# Designing an antibody against archaeal ribonuclease P protein component 1

The target is ribonuclease P protein component 1 from Archaea, part of the enzyme that trims precursor transfer RNAs. Its site spans helix, strand and loop residues, mixing aromatic and aliphatic side chains with charges of both signs.

Target sequence: MNVNKRKIKWLKRSALKHEIIGKRIEVIDSSCPHYVGIKGIVIDETKNTLKIRCEDGHDRIVPKRSCKFRMWINDEVFVEFNGIEINYRPHERITKSRWV

Starting antibody variable domains: VH: EVKLHQSGAELVNPGASVKISCKAPGYTFSNNNMEWVKQRPGHGLEWIGEINTKNGKTNYNEKFKDKATFTADTSSNTAYMQLSSLTSDDSAVYYCAKGAFAYWGQGTTVTVSS VL: DIELTQSPSSMYASLGERVTITCKASQDIDRFLNWFQQKPGKSPKTLIYHSNQLGDGVPSRFSGSGSGQDYSLIISSLEFEDMGIYYCLQLFTSVATFGGGTKLELK

Backbone model:
């Protein structure tokens, strides 16, 4: 296994095991193209959705299952994941996740 | 507040084409898809389709795929919709919208003369 | 394509009256339904997104509910400024669709 691929997989697992409210996020692809390019700060999460406060001052709700996300861990580092990977209620994702 | 500015009203002959522009602020132009909507009296709002202003990918309502053509110019922060082979059924107000329909242009009235 | 059927197509209502407008989808759209208000000569404005979320700056007399195929917009106490046409929109599939609209007029 490539060392970079293993490190990237570990980083994503670690990031998705933590609270994502407050993280900067962007919809980078979707089977429903209407949602592509929505970006901002995650302000709420349900099993099936993310609520994103966008820079334009509008709040938007996007589906997890149909969207691919880029989420910044800090100003320089981001992870990319399909929303189906986090299609759990927030407490289930953090406490019961099969990632670790 | 994002402000979308559309080109002015058009009076055109049947069979002609028309090109409607929609200018967005540069800081938001490439962030979201541009949506296009038709409104005729008695027919409400109809979604025509959308264009990804970053990569040019389009998604057309099947009803309009032979009527409408979308383009985007990132250097001018302007999206365009061309309507071809105009008939009286194409007389309508046309809107651009952006940010998952959070922002709407002021509308462009197209009138196809008889 | 998903069809959205709004009811009623038009109505008259009095100031202070509770108004309910419905939108029925031809299939389950999992609450990915928005409500818009359009006043004469103006562009549409978002009232409700995702079935029941109030848009920014929208008065609290507006509310939305519903899931699956059946959705409602409610105005708890009608005000004069609420006259106009109301549309639902689904964003569940790659083809967005609007409802036929409901014209709300003062009685």
């Amino acid at each position: 296994m490539n060392v970079n691929k293993r490190k990237i997989k570990w980083l994503k697992r670690s990031a998705l095991k933590h609270e994502i409210i407050g993280k900067r996020i962007e919809v980078i692809d979707s089977s429903c193209p209407h949602y592509v390019g929505i970006k901002g700060i995650v302000i709420d999460e349900t099993k099936n959705t993310l609520k994103i406060r966008c820079e334009d001052g509008h709040d938007r709700i996007v589906p997890k299952r149909s969207c691919k996300f880029r989420m910044w861990i800090n100003d320089e580092v981001f992870v990319e994941f399909n929303g189906i990977e986090i299609n759990y209620r927030p407490h289930e994702r953090i406490t019961k996740s099969r990632w670790v | 507040e994002v402000k979308l500015h559309q080109s002015g009203a058009e009076l055109v002959n049947p069979g002609a084409s028309v090109k409607i522009s929609c200018k967005a602020p540069g800081y938001t132009f490439s962030n979201n898809n541009m949506e296009w909507v038709k409104q005729r009296p008695g027919h409400g709002l109809e979604w025509i389709g959308e264009i990804n202003t970053k990569n040019g990918k389009t998604n057309y309502n099947e009803k309009f795929k032979d009527k409408a053509t979308f383009t985007a110019d990132t250097s001018s922060n302007t999206a365009y919709m061309q309507l071809s082979s105009l008939t009286s059924d194409d007389s309508a107000v046309y809107y651009c919208a952006k940010g998952a329909f959070a922002y709407w242009g002021q509308g462009t009235t197209v009138t196809v003369s008889s | 394509d998903i069809e959205l059927t709004q009811s009623p197509s038009s109505m008259y209502a009095s100031l202070g009256e509770r108004v309910t407008i419905t939108c029925k989808a031809s299939q389950d759209i999992d609450r990915f339904l928005n409500w818009f208000q359009q006043k004469p000569g103006k562009s549409p404005k978002t009232l409700i997104y995702h079935s029941n979320q109030l848009g920014d700056g929208v008065p609290s007399r507006f509310s939305g509910s519903g899931s699956g195929q059946d959705y409602s917009l409610i105005i708890s106490s009608l005000e004069f400024e609420d006259m106009g046409i109301y549309y639902c929109l689904q964003l569940f599939t790659s083809v967005a669709t609007f409802g036929g609209g409901t014209k709300l007029e003062l009685k």

Every structure and change in binding described here comes from computer prediction, with no laboratory measurement. The prefixes H: and L: mark the antibody's heavy and light chains, and unprefixed residues belong to the target. Numbering runs sequentially along each chain, without an antibody numbering scheme. Each design is built on, and compared with, the best design so far.

## The light-chain loops

What happens when H:Asn52 in CDR-H2 goes to Ser and L:Phe32 in CDR-L1 goes to Leu?

The design ranks worse than the starting antibody. L:Phe32 lies against Tyr35, Thr49, Val62 and Pro63, whereas leucine reaches only Pro63. H:Asn52 merely grazes Val36, and serine has no lasting contact. Losing the broad aromatic ring is the likelier cause, though the mutations are not tested apart.

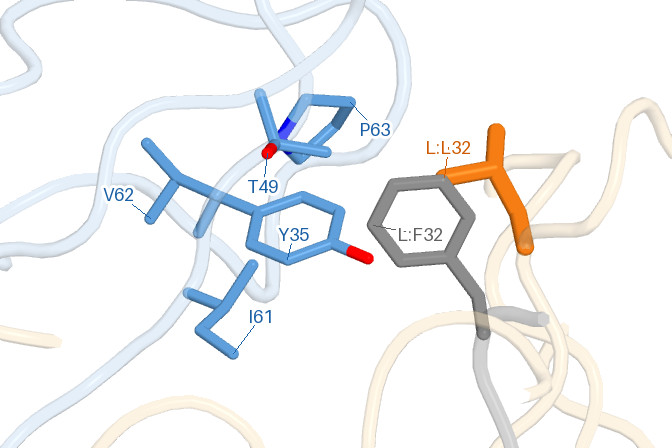
L:Phe32 to Leu near Tyr35, Thr49, Val62 and Pro63, with the old side chain gray, the new one orange and target residues blue. In every panel, a dashed line is a polar contact in that particular model; the text goes by what most predictions agree on, which may be fewer bonds.

How does L:Ala96 to Leu, in CDR-L3, fare?

Predicted binding is improved, and the mutation is carried forward. Alanine hardly reaches His34, while the longer leucine packs against it. H:Phe101 also comes to rest on His34, and H:Glu35 gains a hydrogen bond to it, although H:Trp47 loses its packing there. Leucine probably fills spare room beside the histidine ring.

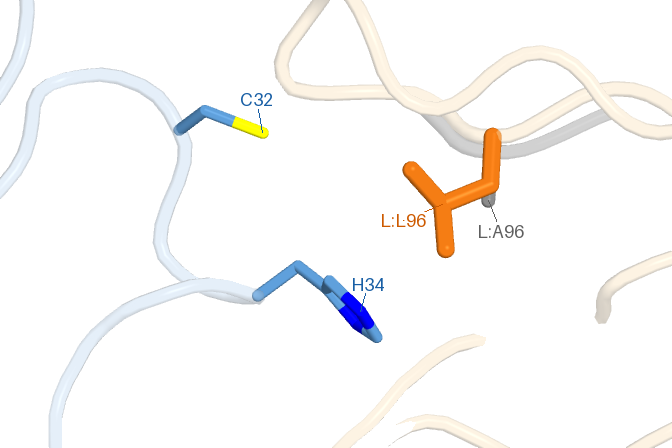
L:Ala96 to Leu beside Cys32 and His34.

What about taking the same position from L:Leu96 to Phe?

This ranks far worse, so leucine stays. Where leucine sits against His34, phenylalanine leaves the antibody with no reliably predicted placement. Together with alanine, this suggests a space suited to a medium, aliphatic side chain and too tight for a rigid ring.

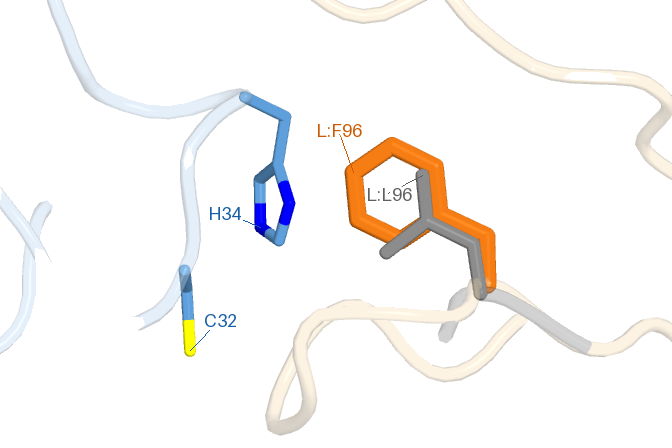
L:Leu96 to Phe with Cys32 and His34.

## The stretch from Asp56 to Ile61

What follows from H:Tyr103 to Asp in CDR-H3, paired with L:Tyr49 to Arg in the framework?

Predicted binding is greatly reduced. H:Tyr103 packs against and hydrogen-bonds to Asp56 and His58, while L:Tyr49 covers Asp59 and Ile61. The mutant complex is too uncertain for new contacts to be read. Aspartate might repel Asp56, but either mutation could be responsible.

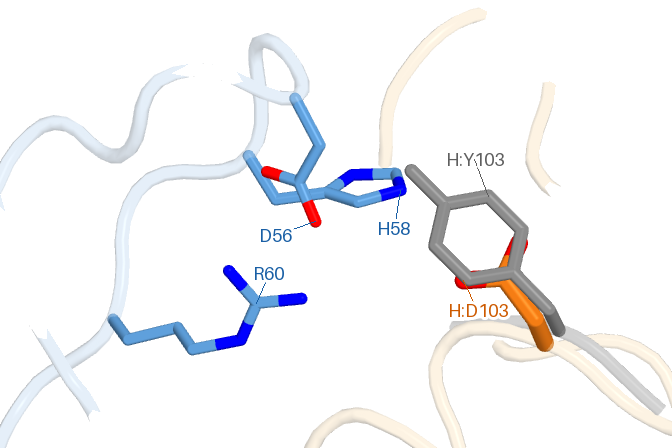
H:Tyr103 to Asp near Asp56, His58 and Arg60.

## The heavy chain around Pro33

Does H:Asn59 to Tyr, in CDR-H2, make a difference?

It does: the design ranks worse. Both side chains lean on Pro33, so the direct contact does not explain the result. Elsewhere, His34 loses its hydrogen bond with H:Glu35 and its packing with H:Phe101, hinting that the larger residue shifts the neighboring fit.

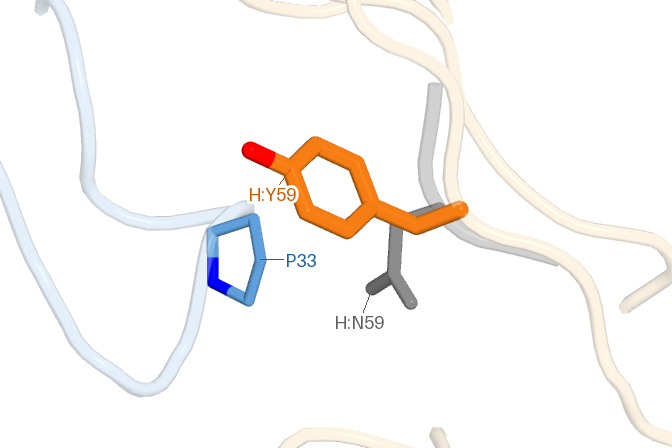
H:Asn59 to Tyr next to Pro33.

How does CDR-H1 take H:Asn31 to Phe together with H:Asn33 to Arg?

The pair ranks far worse. Beforehand, H:Asn31 touches Gly37 and H:Asn33 hydrogen-bonds to the backbone of Pro33; afterward, no dependable binding arrangement emerges. Both replacements add considerable bulk close to the target's backbone, where room may be scarce.

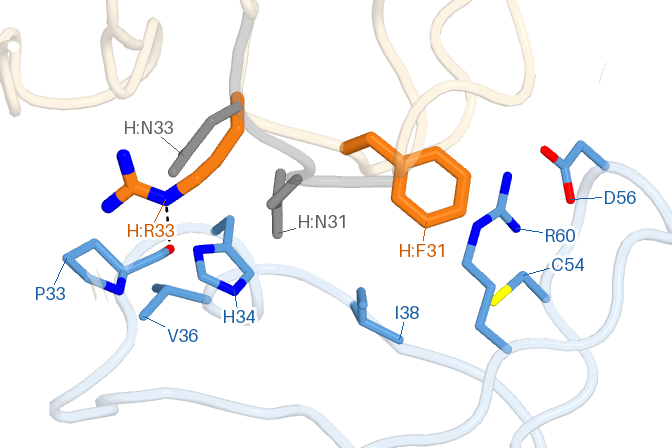
H:Asn31 to Phe and H:Asn33 to Arg, with Pro33, His34, Ile38 and Arg60.

And if H:Asn33 to Arg is paired with H:Asn31 to Ala?

Predicted binding is again sharply reduced, with no trustworthy picture of what replaces the Gly37 and Pro33 contacts. Arginine is common to both designs and so is the main suspect, perhaps because it is long and brings positive charge near Arg60. It is never tested alone.

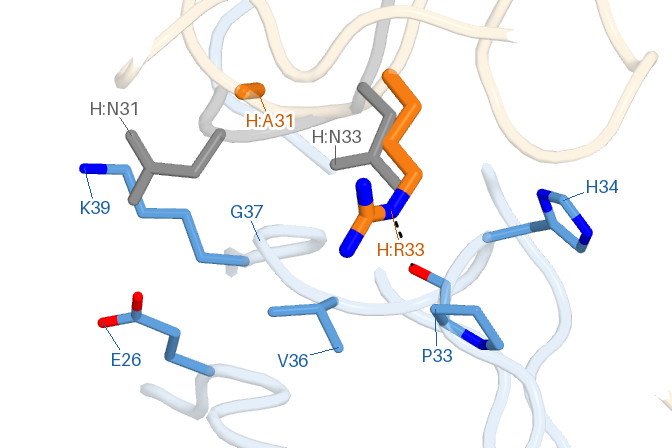
H:Asn33 to Arg and H:Asn31 to Ala near Pro33, His34, Val36 and Gly37.

What comes of H:Asn33 to Glu with H:Glu35 to Asn, also in CDR-H1?

The design ranks worse. The new glutamate packs against His34 and forms a salt bridge with Arg60, but the hydrogen bond to Pro33's backbone is gone. The new asparagine only brushes His34, to which H:Glu35 makes a hydrogen bond. The added charge pair apparently does not repay what is lost.

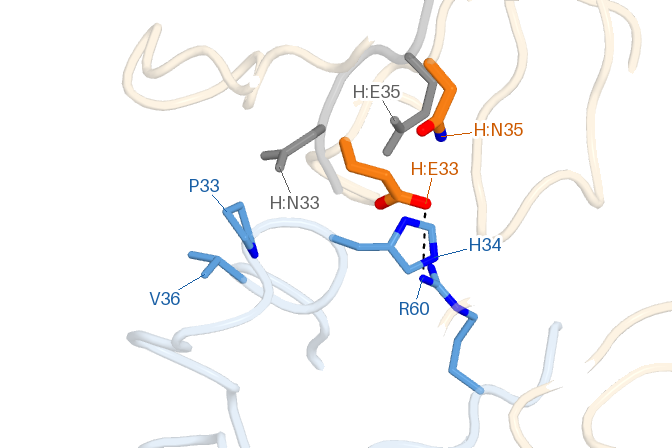
H:Asn33 to Glu and H:Glu35 to Asn beside Pro33, His34 and Arg60.

## The surface around His58 and Asp59

Where do H:Phe29 to Met in CDR-H1 and H:Gly99 to Thr in CDR-H3 lead?

They lead to reduced predicted binding. H:Phe29 rests on Glu55, while methionine finds no stable partner. Threonine trades glycine's backbone hydrogen bond with Arg60 for packing against His58, and H:Tyr103 loses its hold on His58. Crowding in CDR-H3 is plausible, though both mutations may contribute.

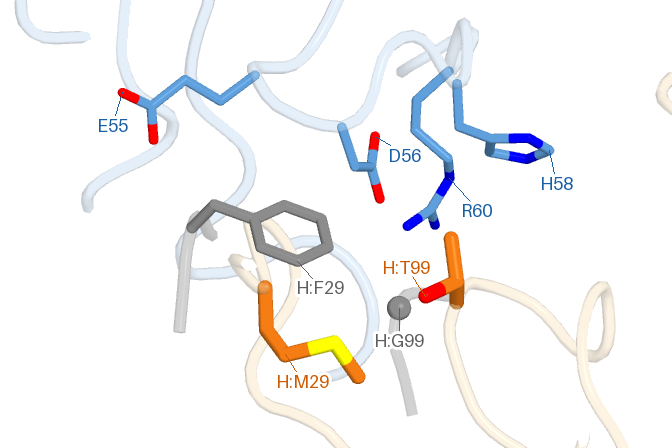
H:Gly99 to Thr and H:Phe29 to Met among Glu55, Asp56, His58 and Arg60.

What does H:Tyr103 to Arg do on its own?

It ranks far worse. Arginine keeps a hydrogen bond and packing with His58 and bonds to the backbone of Asp56, but lacks tyrosine's packing against Asp56. The contacts of H:Glu35 and H:Phe101 with His34 also disappear. The flat ring seems to matter more here than a charge complementary to Asp56.

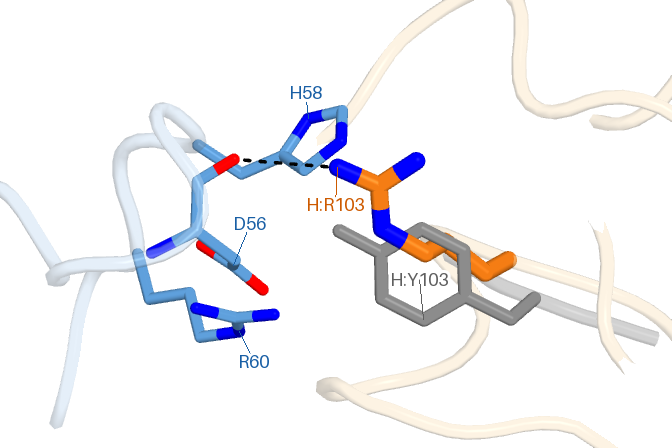
H:Tyr103 to Arg with Asp56, His58 and Arg60.

How does the framework mutation L:Tyr49 to Asp turn out?

Predicted binding is strongly reduced. Tyrosine lies across Asp59 and Ile61, and with aspartate the antibody cannot be placed with confidence. A short acid would cover Ile61 poorly and could repel Asp59. The earlier design with arginine here is also consistent with a need for the ring.

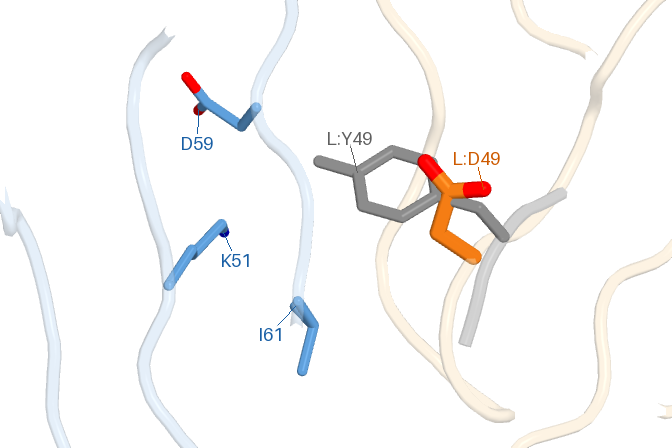
L:Tyr49 to Asp near Lys51, Asp59 and Ile61.

## The loops around His34 and Arg60

What is the effect of H:Phe101 to His in CDR-H3?

It ranks better and joins L:Leu96 in the best design so far. Histidine only skims His34, against which phenylalanine packs, so the local contact does not account for the gain. The benefit may be indirect: H:Ser30 gains packing with Cys54 and a hydrogen bond to Arg60, and H:Asn31 bonds to the backbone of His34, although H:Tyr103 lets go of His58.

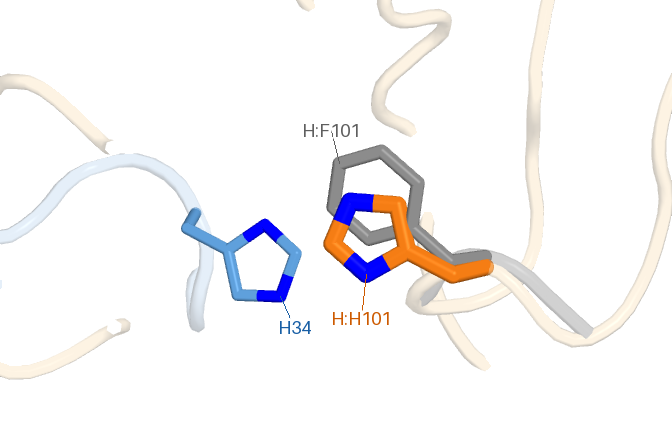
H:Phe101 to His beside His34.

What about its neighbor, H:Ala100 to Gly?

Predicted binding is essentially unchanged, and alanine is kept. Either residue makes only glancing contact with His34 and Arg60, so the methyl group appears to contribute little.

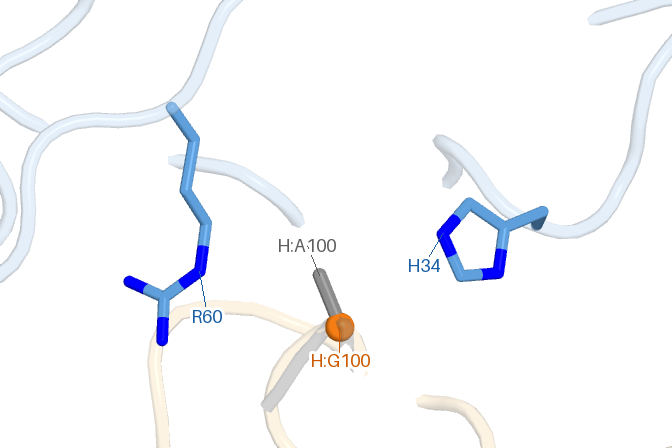
H:Ala100 to Gly near His34 and Arg60.

How do H:Ser30 to Tyr and H:Asn31 to Phe perform in CDR-H1?

The design ranks about the same and is not adopted. H:Ser30 has backbone hydrogen bonds with Ile38 and Lys39 besides its Cys54 and Arg60 contacts; tyrosine simply leans on Lys39. Phenylalanine exchanges asparagine's contacts with His34 and Ile38 for packing against Cys54, Asp56 and Arg60. New packing may offset the lost hydrogen bonds.

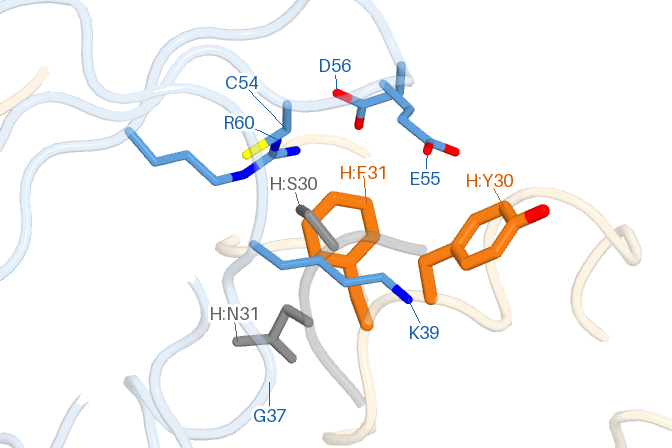
H:Ser30 to Tyr and H:Asn31 to Phe near Lys39, Cys54, Asp56 and Arg60, with the old binder laid onto the new pose.

What happens with H:Gly99 to Ala?

The design ranks far worse. The backbone hydrogen bond moves from Arg60 to His58, against which alanine also packs, and the CDR-H1 contacts that came with H:His101 vanish. Threonine loses the same Arg60 bond, suggesting that this loop position works best without a side chain.

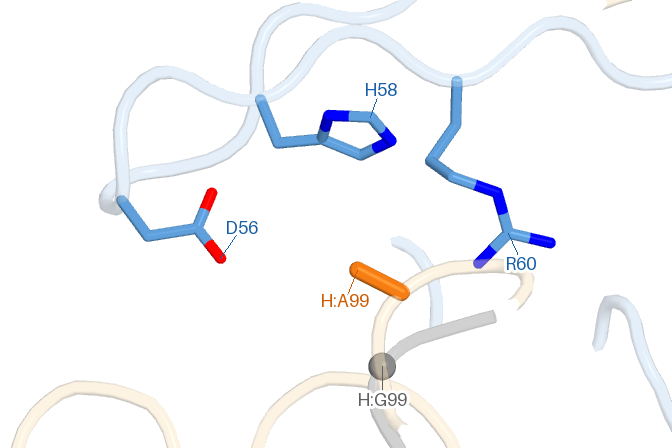
H:Gly99 to Ala with Asp56, His58 and Arg60.

Do H:Ser30 to Ala and H:Asn31 to Asp alter the picture?

Predicted binding stays about level, so neither is kept. Alanine retains none of serine's steady contacts, while aspartate leaves His34 and Ile38 for a salt bridge with Lys39. This part of CDR-H1 seems able to meet the target in several comparable ways.

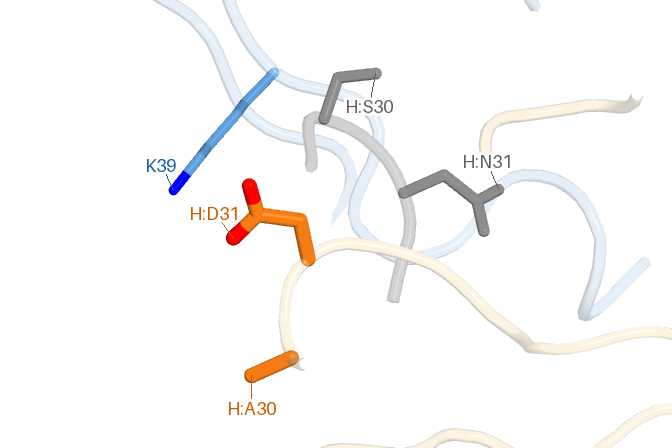
H:Asn31 to Asp and H:Ser30 to Ala beside Lys39, with the old binder superposed on the new pose.

What results from L:Leu91 to Arg in CDR-L3?

A large reduction in predicted binding follows. Leucine nestles against His34 while its backbone hydrogen-bonds to Tyr35; with arginine, the modelled complex is unreliable. A long, charged side chain is probably hard to accommodate in this closely packed spot.

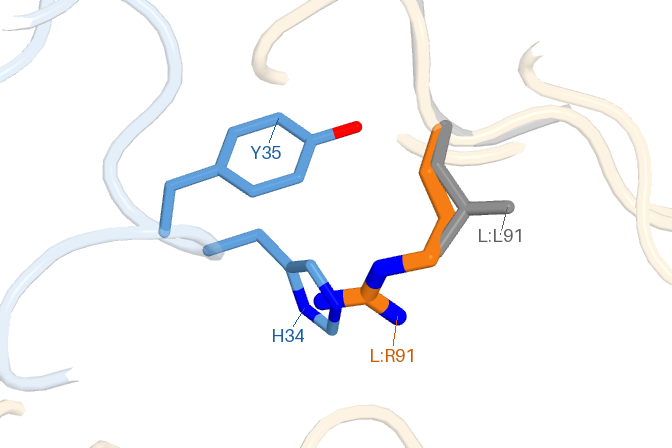
L:Leu91 to Arg near His34 and Tyr35, with the variant laid onto the earlier design's pose.

How does the antibody respond to H:Ser30 to Gly with H:Asn33 to Ser?

It ranks better, and both mutations are kept. Glycine gives up serine's hydrogen bonds and only grazes Gly37, Ile38, Asp56 and Arg60. H:Ser33 loses the bond to Pro33's backbone and lightly touches Pro33, His34 and Val36, while H:Asn32 gains packing against Val36. These contacts explain little of the gain. Smaller residues may let the loop settle more comfortably, but neither mutation can be credited alone.

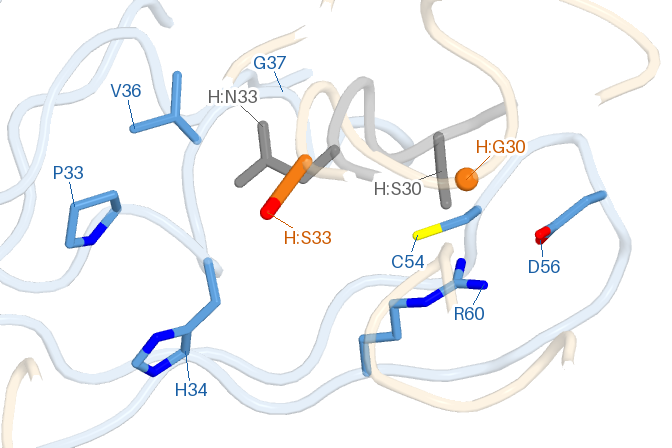
H:Ser30 to Gly and H:Asn33 to Ser among Pro33, His34, Val36, Gly37 and Arg60.

## The whole interface

The best design overall combines L:Ala96 to Leu, H:Phe101 to His, H:Ser30 to Gly and H:Asn33 to Ser. It ranks far better than the starting antibody, and its interface is predicted with confidence.

Final sequence: VH: EVKLHQSGAELVNPGASVKISCKAPGYTFGNNSMEWVKQRPGHGLEWIGEINTKNGKTNYNEKFKDKATFTADTSSNTAYMQLSSLTSDDSAVYYCAKGAHAYWGQGTTVTVSS VL: DIELTQSPSSMYASLGERVTITCKASQDIDRFLNWFQQKPGKSPKTLIYHSNQLGDGVPSRFSGSGSGQDYSLIISSLEFEDMGIYYCLQLFTSVLTFGGGTKLELK

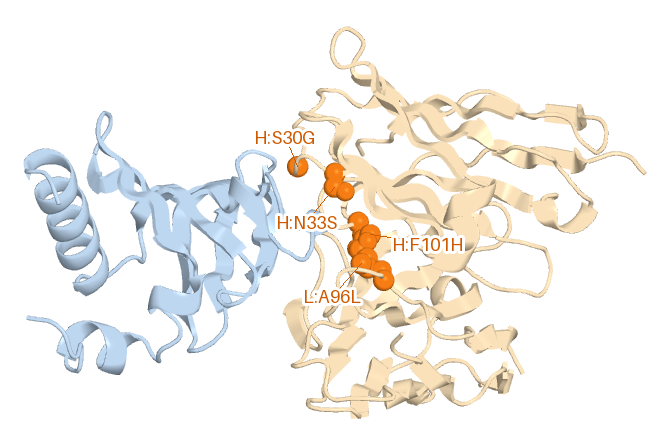
The final complex, with the target pale blue, the binder pale orange and side chains that differ from the start as orange spheres.

What, then, does this target want from a binder?

Around His34, the predictions favor medium-sized hydrophobic side chains, L:Leu91 and L:Leu96, supported by hydrogen bonds to the target's backbone from H:Asn31 and H:Glu50. Nearby, H:His101 is preferred to phenylalanine. Aromatic rings carry much of the remaining interface: L:Phe32 on Tyr35, Thr49, Val62 and Pro63, L:Tyr49 on Asp59 and Ile61, and H:Tyr103 on Asp56 and His58.

The predictions also favor small residues at particular heavy-chain positions: H:Gly99, whose backbone bonds to Arg60, and H:Gly30 with H:Ser33 as a pair. Heavy-chain positions 30 and 31 appear to accept varied chemistry. The changes to avoid, by these predictions, are a bulky ring in place of L:Leu96 or H:Asn59, a side chain on H:Gly99, probably a long charged residue in place of H:Ser33, and charged replacements for L:Tyr49, L:Leu91 or H:Tyr103.